Biochemist: The target is a PspA/IM30 family protein from Parabacteroides distasonis: MKKILSILRGKKQTERLSELRSQEIMRALDSALNNVEEQKVLADIRYHEEINNLGDDGVNYKSKINQLIEYKETIINADNTIQAINEIKKDLDSEVEDINP

The starting binder is a nanobody: QVQLQESGGGLVQAGGSLRLSCAASGSISSLNAMGWYRQAPGKEREFVAGIFRSGSANYADSVKGRFTISRDNAKNTVYLQMNSLKPEDTAVYYCAVGRATGIDSRGYFVISYPYWGQGTQVTVSS

Co-folded model of the target and the binder:
Amino acid sequence: MKKILSILRGKKQTERLSELRSQEIMRALDSALNNVEEQKVLADIRYHEEINNLGDDGVNYKSKINQLIEYKETIINADNTIQAINEIKKDLDSEVEDINP
Amino acid sequence: QVQLQESGGGLVQAGGSLRLSCAASGSISSLNAMGWYRQAPGKEREFVAGIFRSGSANYADSVKGRFTISRDNAKNTVYLQMNSLKPEDTAVYYCAVGRATGIDSRGYFVISYPYWGQGTQVTVSS
Repeated sequence: MKKILSILRGKKQTERLSELRSQEIMRALDSALNNVEEQKVLADIRYHEEINNLGDDGVNYKSKINQLIEYKETIINADNTIQAINEIKKDLDSEVEDINP
Repeated sequence: QVQLQESGGGLVQAGGSLRLSCAASGSISSLNAMGWYRQAPGKEREFVAGIFRSGSANYADSVKGRFTISRDNAKNTVYLQMNSLKPEDTAVYYCAVGRATGIDSRGYFVISYPYWGQGTQVTVSS
């Protein structure tokens, strides 16, 4: 009887620890998502500013194109990271699988 | 759900200053941006300024150099310091909280599906 109660008590404690770690993981994923979304928007702003200034200096032309490419690569990589984070969240907990990760 | 409480509006002479505050409460951990919009009579609501949790800010061209947005993450409060006010700044100012995931054609970040405050009137007399 003591052995069975000890096992059941251990399972309940393990379930509580798993729940707490799941909440911590979800908070970490939400924090990562917030950071990546911010970096995406900031890169999008910088791209918009640079594209509007593209014709200001013909000598700087090649350097500005390189910056535009880097900003677009940042945006694309951010989108891929956002998708990956949302897929991880889906795999870990179905109750966080809404349209608003 | 999210509740927003704005304060700091009023009447001021041109060239004067006001500071707006907006305190957010509720479930905001997944919302990465706060900002201010304004609406003058007969006009569409327009972006004024926005800020991320990191403190990175974005301003409408019409207010750059005159307005400063800031936030206190511990209090979930956003501020708008408005200096060198002009009659054209007269509007109802609305606090917004939400997720910024893109920009509009002018390069201003867009807060998607924002929670809105009730608005606070700012009136600038000549």

Where do they meet?

Structural biologist: On a helical surface, mainly target residues D30 to H48, where acidic E37, E38 and D44 lie alongside hydrophobic V41, L42 and I45. Numbering runs sequentially along each chain, without an antibody scheme. Every structure and binding effect here is computed rather than measured.

Biochemist: Take R106K+F109L in CDR3. Binder R106 grazes target H48, and binder F109 grazes target V41 and I45. Does this candidate retain, exceed or fall short of the starting design's predicted binding?

Structural biologist: It falls far short, with no reliable pose. Lysine keeps the charge and leucine stays hydrophobic, so shape may matter, but their effects cannot be separated here.

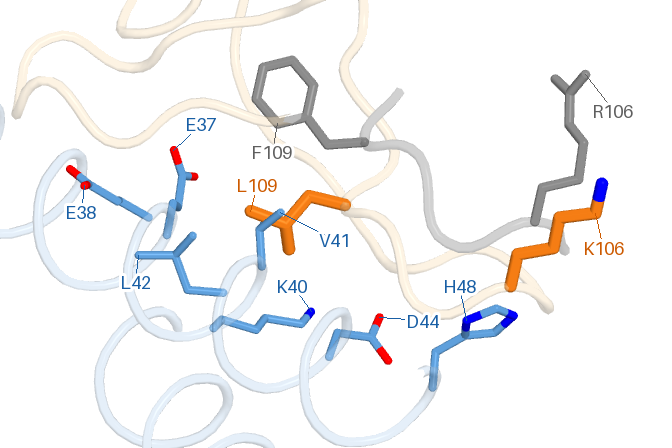
R106K+F109L is laid onto the earlier pose near target V41 and H48, with old side chains gray, new ones orange and target residues blue. Dashes in these pictures mark polar contacts in a single prediction; only those that persist from model to model count as bonds in the text.

Biochemist: In N32P+R99E, binder N32 in CDR1 rests against target N34, and binder R99 in CDR3 forms a salt bridge with target E37. How should it rank?

Structural biologist: Far below the start in predicted binding, without a dependable pose. Glutamate could repel target E37, and proline could distort CDR1. Either might be responsible.

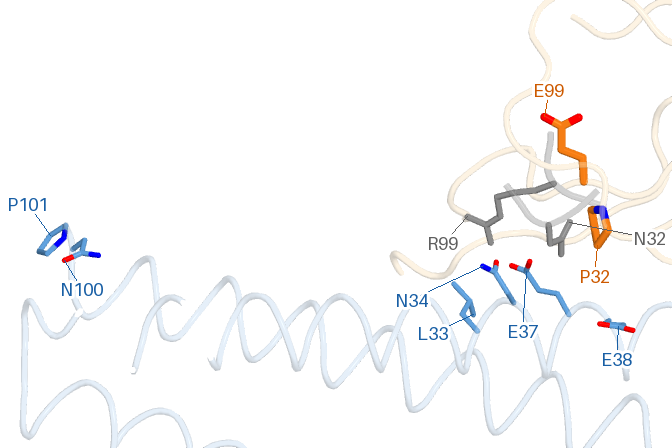
N32P+R99E is shown with target L33, N34, E37 and E38.

Biochemist: Is the interaction likely to be reinforced by R106L alone, replacing the arginine that brushes target H48?

Structural biologist: No, likely severely undermined, and no convincing pose emerges. So faint a contact doesn't explain that. The arginine may support the loop's shape or complement the acidic surface.

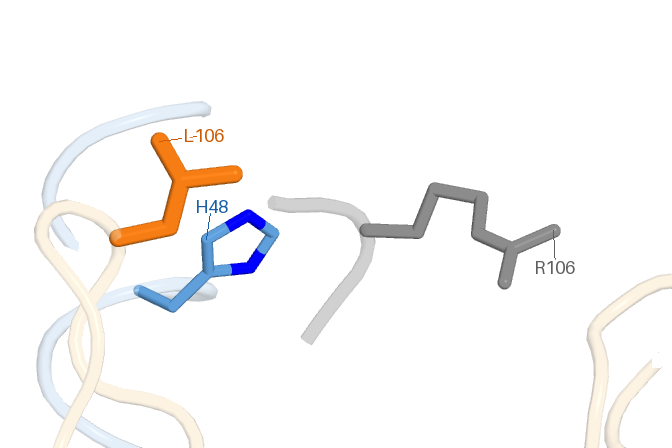
R106L is laid onto the earlier pose beside target H48.

Biochemist: What is the expected outcome of G102S+R106D? Binder G102 in CDR3 skims target V41 and D44, while binder R106 skims target H48.

Structural biologist: Likely greatly impaired, again with no trustworthy pose. Serine might crowd the loop, but losing the arginine could suffice. The starting design remains the current lead.

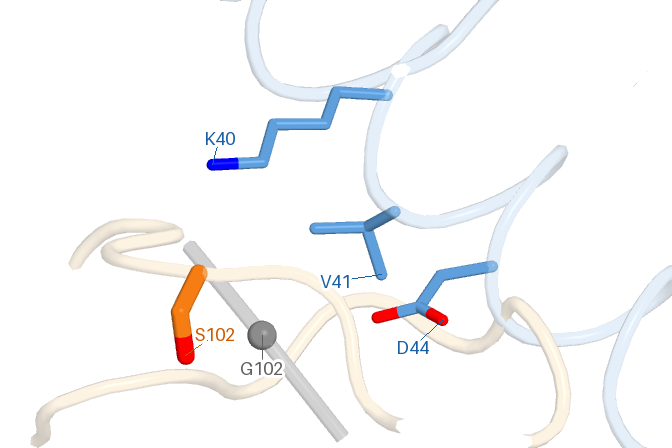
G102S is laid onto the earlier pose near target K40, V41 and D44.

Biochemist: I111M+Y113D changes CDR3 residues with no steady hold on the target. Does it retain, exceed or fall short of the current lead?

Structural biologist: It exceeds it in predicted binding and becomes the current lead. Neither new residue touches the target consistently, so contacts don't explain the gain. One or both may influence how the loop sits.

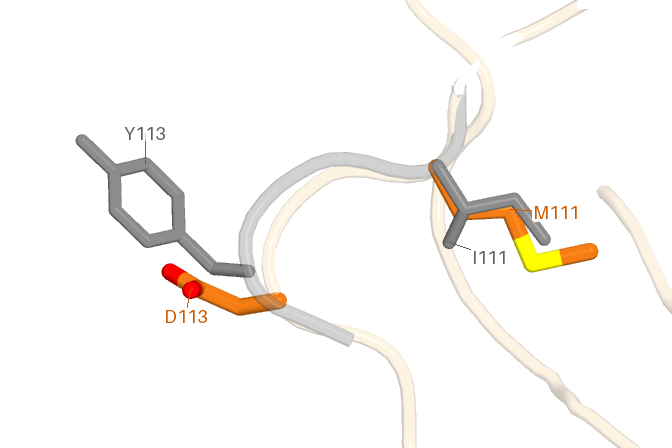
I111M+Y113D is shown with no target residue close enough to draw.

Biochemist: Binder F52 in CDR2 lies against target E38, V41 and L42. Where should F52N rank?

Structural biologist: Far below the current lead in the prediction, with no credible pose. A small polar amide probably cannot replace the broad ring covering that partly hydrophobic patch.

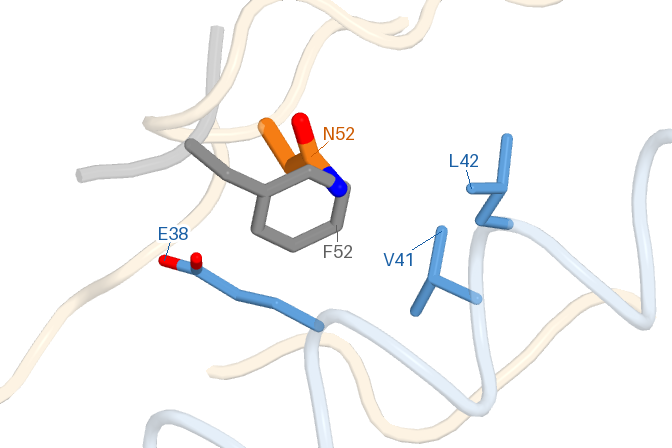
F52N is shown with target E38, V41 and L42.

Biochemist: Is R99K+A100Y likely to reinforce the interaction? Binder R99 pairs with target E37, and neighboring A100 only just reaches target E37 and V41.

Structural biologist: No, it is likely left about as is, so the current lead stays. Lysine hardly reaches target E37, while tyrosine packs against target V41 and D44 and hydrogen-bonds to the latter. The pose shifts: binder F52 trades target L42 for E37, and binder R53 hydrogen-bonds to target N34 as binder S29 and N32 release it. Gains and losses plausibly cancel.

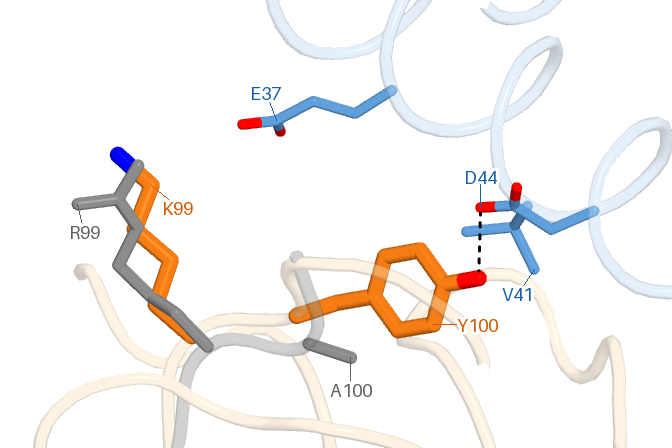
R99K+A100Y is shown near target E37, V41 and D44, with the old binder laid onto the new pose.

Biochemist: What do you expect from S29T+S30N in CDR1? Binder S29 hydrogen-bonds through its backbone to target N34, which binder S30 lightly touches.

Structural biologist: Likely comparable binding, and the pair is not kept. Threonine preserves the bond, as suits a backbone interaction. Asparagine settles against target D30, apparently adding little.

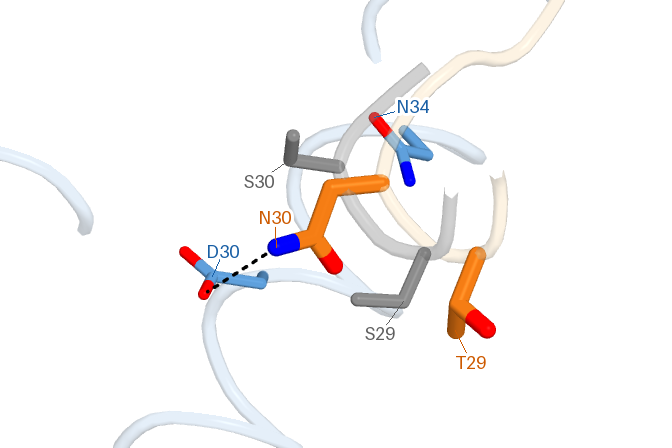
S29T+S30N is shown with target D30 and N34.

Biochemist: In the current lead, binder N32 packs against target N34, and binder S56 in CDR2 against target L42. Does N32S+S56T retain, exceed or fall short of its binding?

Structural biologist: It is predicted to exceed it and becomes the current lead. Binder S32 nestles against target N34 and E37, hydrogen-bonding to both, to N34 through the backbone. Binder T56 hydrogen-bonds to target E38, as serine does in the starting design.

Elsewhere, binder S29 adds packing and a hydrogen bond with target D30, and binder I103 gains a backbone bond to target D44. Binder F52 and N58 lose their packing on target L42 and I45, respectively. Small hydroxyl groups seem to suit these carboxylates, though neither mutation can take sole credit.

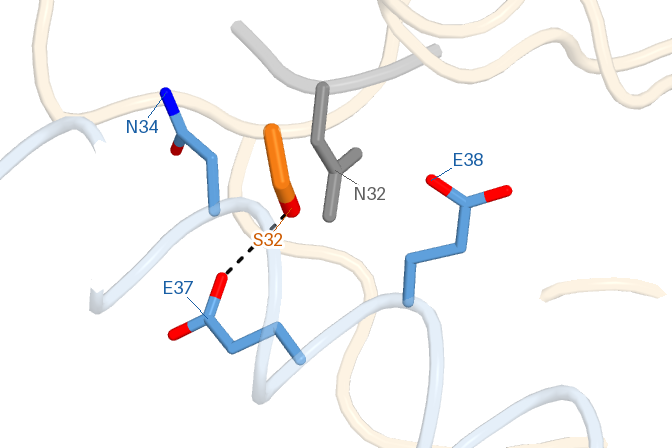
N32S is shown with target N34, E37 and E38.

Biochemist: How should N58R+T101I rank? Binder N58 in CDR2 now grazes target I45, and binder T101 in CDR3 has a backbone hydrogen bond with target K40.

Structural biologist: Far below the current lead in modelled binding. Arginine packs against target I45, but isoleucine only brushes target K40 and V41, and the bond disappears. Its bulk may displace the backbone, although the arginine could also contribute.

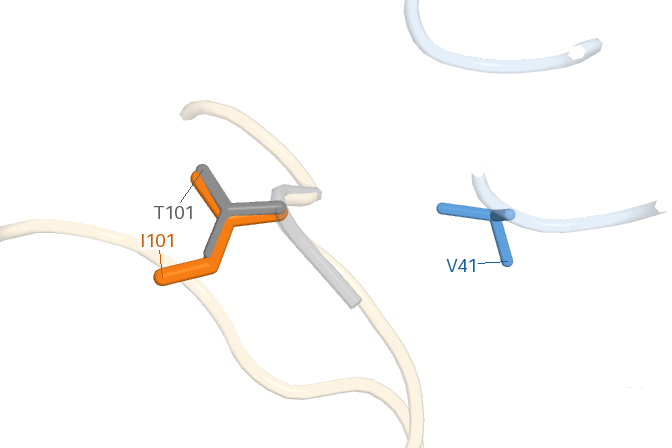
T101I is shown beside target V41.

Biochemist: Binder S30 skirts target D30, L33, N34 and K89, while binder R53 in CDR2 leans on target N34. Is S30Y+R53N likely to reinforce the interaction?

Structural biologist: No, likely undermined. Tyrosine merely grazes target D30 and N34, and asparagine scarcely reaches the latter. Binder T56 gains packing on target L42, but binder S29 and R99 lose theirs on target D30 and E37, respectively, and binder I103 loses its backbone bond to target D44. The pair may loosen the fit along the helix.

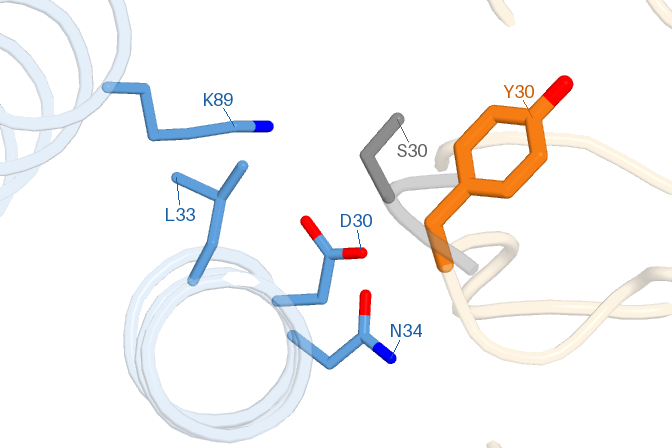
S30Y is shown with target D30, L33, N34 and K89.

Biochemist: What is the expected outcome of P114L? That CDR3 proline has no lasting target contact.

Structural biologist: Likely improved binding, and this becomes the current lead. Leucine has no lasting contact either, so the interface offers no direct explanation. Removing proline's backbone constraint might let CDR3 settle more favorably.

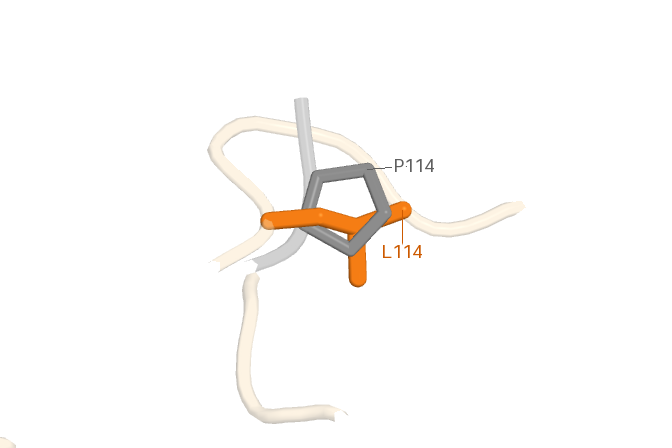
P114L is shown with no target residue near enough to draw.

Biochemist: Binder G107 in CDR3 just brushes target H48. Does G107A retain, exceed or fall short of the current lead's binding?

Structural biologist: It retains about the same predicted binding and is not carried forward. Alanine packs against target H48, so a methyl group seems to fit without offering much.

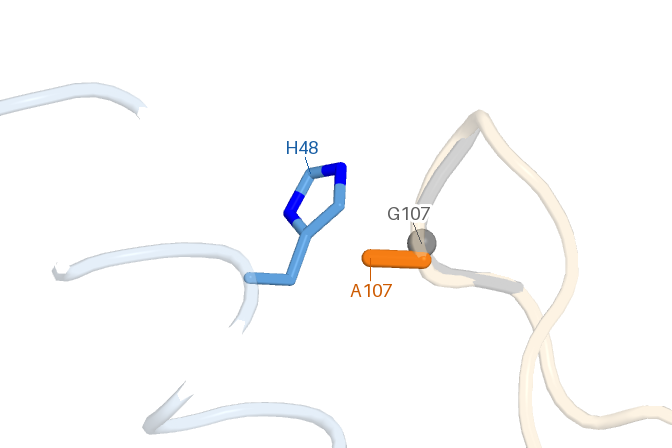
G107A is shown beside target H48.

Biochemist: Binder S105, in the same loop, now touches target H48 only lightly. Where should S105P rank?

Structural biologist: Level with the current lead in the prediction, so serine stays. Proline makes no steady target contact, suggesting that this light touch is dispensable.

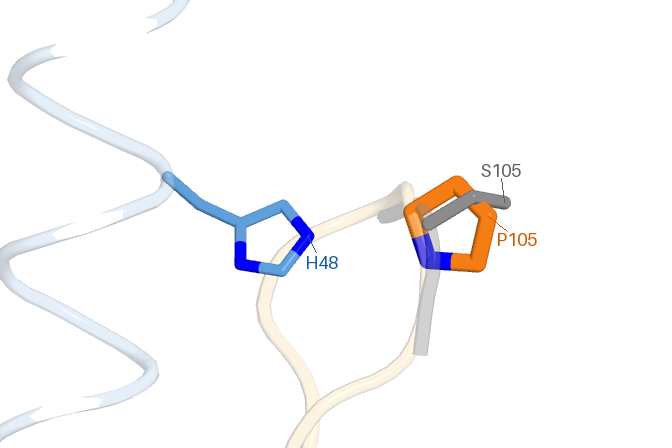
S105P is shown near target H48.

Biochemist: Is R53L+D104G likely to reinforce the interaction? Binder R53 now grazes target N34, and binder D104 in CDR3 grazes target H48.

Structural biologist: No, likely badly undermined, with no reliable pose. Those marginal contacts don't account for it. Glycine might slacken CDR3, or losing arginine might reduce attraction to the acidic site.

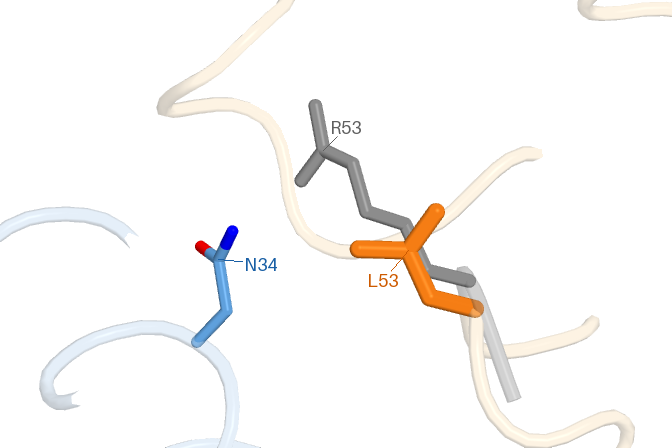
R53L is shown beside target N34.

Biochemist: What do you expect from F52I+S54G in CDR2? Binder F52 covers target E38 and V41, and binder S54 hydrogen-bonds to target E38.

Structural biologist: Likely much impaired binding. Isoleucine still packs against both residues, and glycine bonds to target E38 through its backbone, but binder S32 loses its packing on target E37. Similar contacts may conceal a poorer fit without the ring or the hydroxyl.

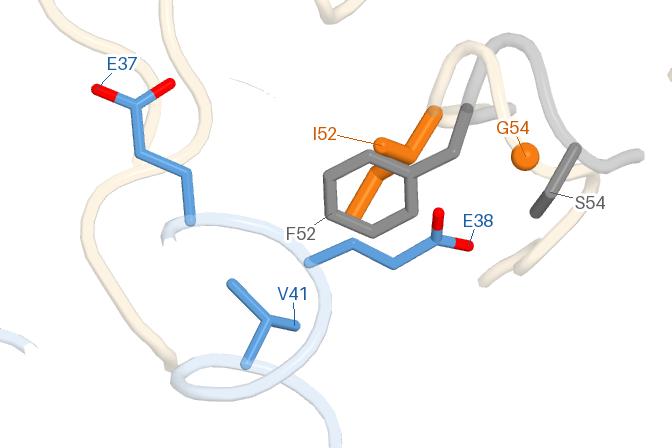
F52I+S54G is shown with target E37, E38 and V41.

Biochemist: And F52L alone, replacing that ring against target E38 and V41? Does it retain, exceed or fall short of the current lead?

Structural biologist: It falls far short in predicted binding. Leucine keeps target E38 but loses V41, and binder S32 again stops packing against target E37. Together with the asparagine and isoleucine candidates, this suggests that hydrophobicity alone is insufficient and the ring's size and flatness matter.

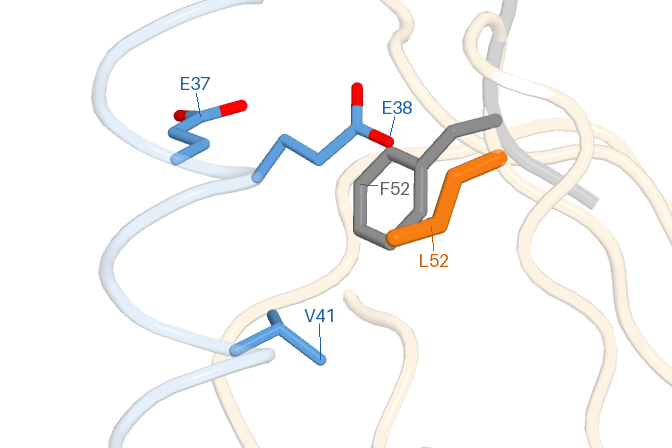
F52L is shown with target E37, E38 and V41.

Biochemist: Which design comes out best overall?

Structural biologist: The one carrying N32S+S56T+I111M+Y113D+P114L. Its predicted binding is far better than the start's, with moderate confidence in the interface. Its sequence is: QVQLQESGGGLVQAGGSLRLSCAASGSISSLSAMGWYRQAPGKEREFVAGIFRSGTANYADSVKGRFTISRDNAKNTVYLQMNSLKPEDTAVYYCAVGRATGIDSRGYFVMSDLYWGQGTQVTVSS

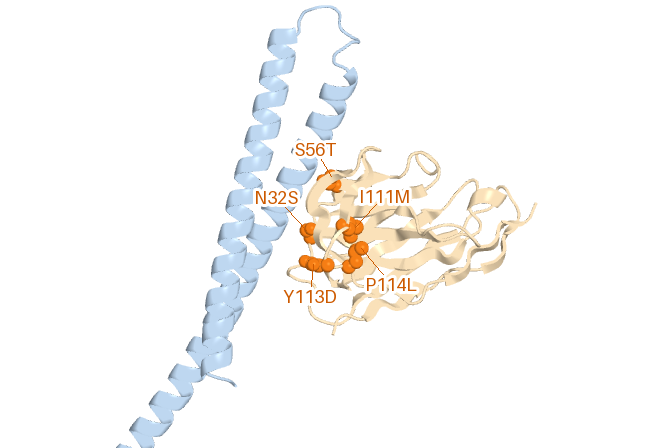
The whole final complex shows the target in pale blue, the binder in pale orange and side chains differing from the start as orange spheres.

Biochemist: So what does this target want from a binder?

Structural biologist: The predictions favor a hydrophobic core with polar partners for the acidic residues. Binder F52 supplies an aromatic ring against target E38 and V41, binder F109 also covers V41, and binder I103 packs against target D44, I45 and H48. Small hydroxyl side chains at binder S29, S32, S54 and T56 hydrogen-bond to target D30, E37 and E38. Binder R99 supplies a positive charge for target E37, though lysine is tolerated alongside A100Y. Backbone bonds from binder S29, T101 and I103 hold target N34, K40 and D44, respectively.

Away from the interface, the predictions favor binder L114 and the pairing of M111 with D113. They argue against replacing binder F52 with smaller side chains, or replacing R106 despite its faint contact. Reversing the charge at binder 99, adding bulk at 101 and replacing R53 or D104 also look risky, although that evidence comes only from paired mutations.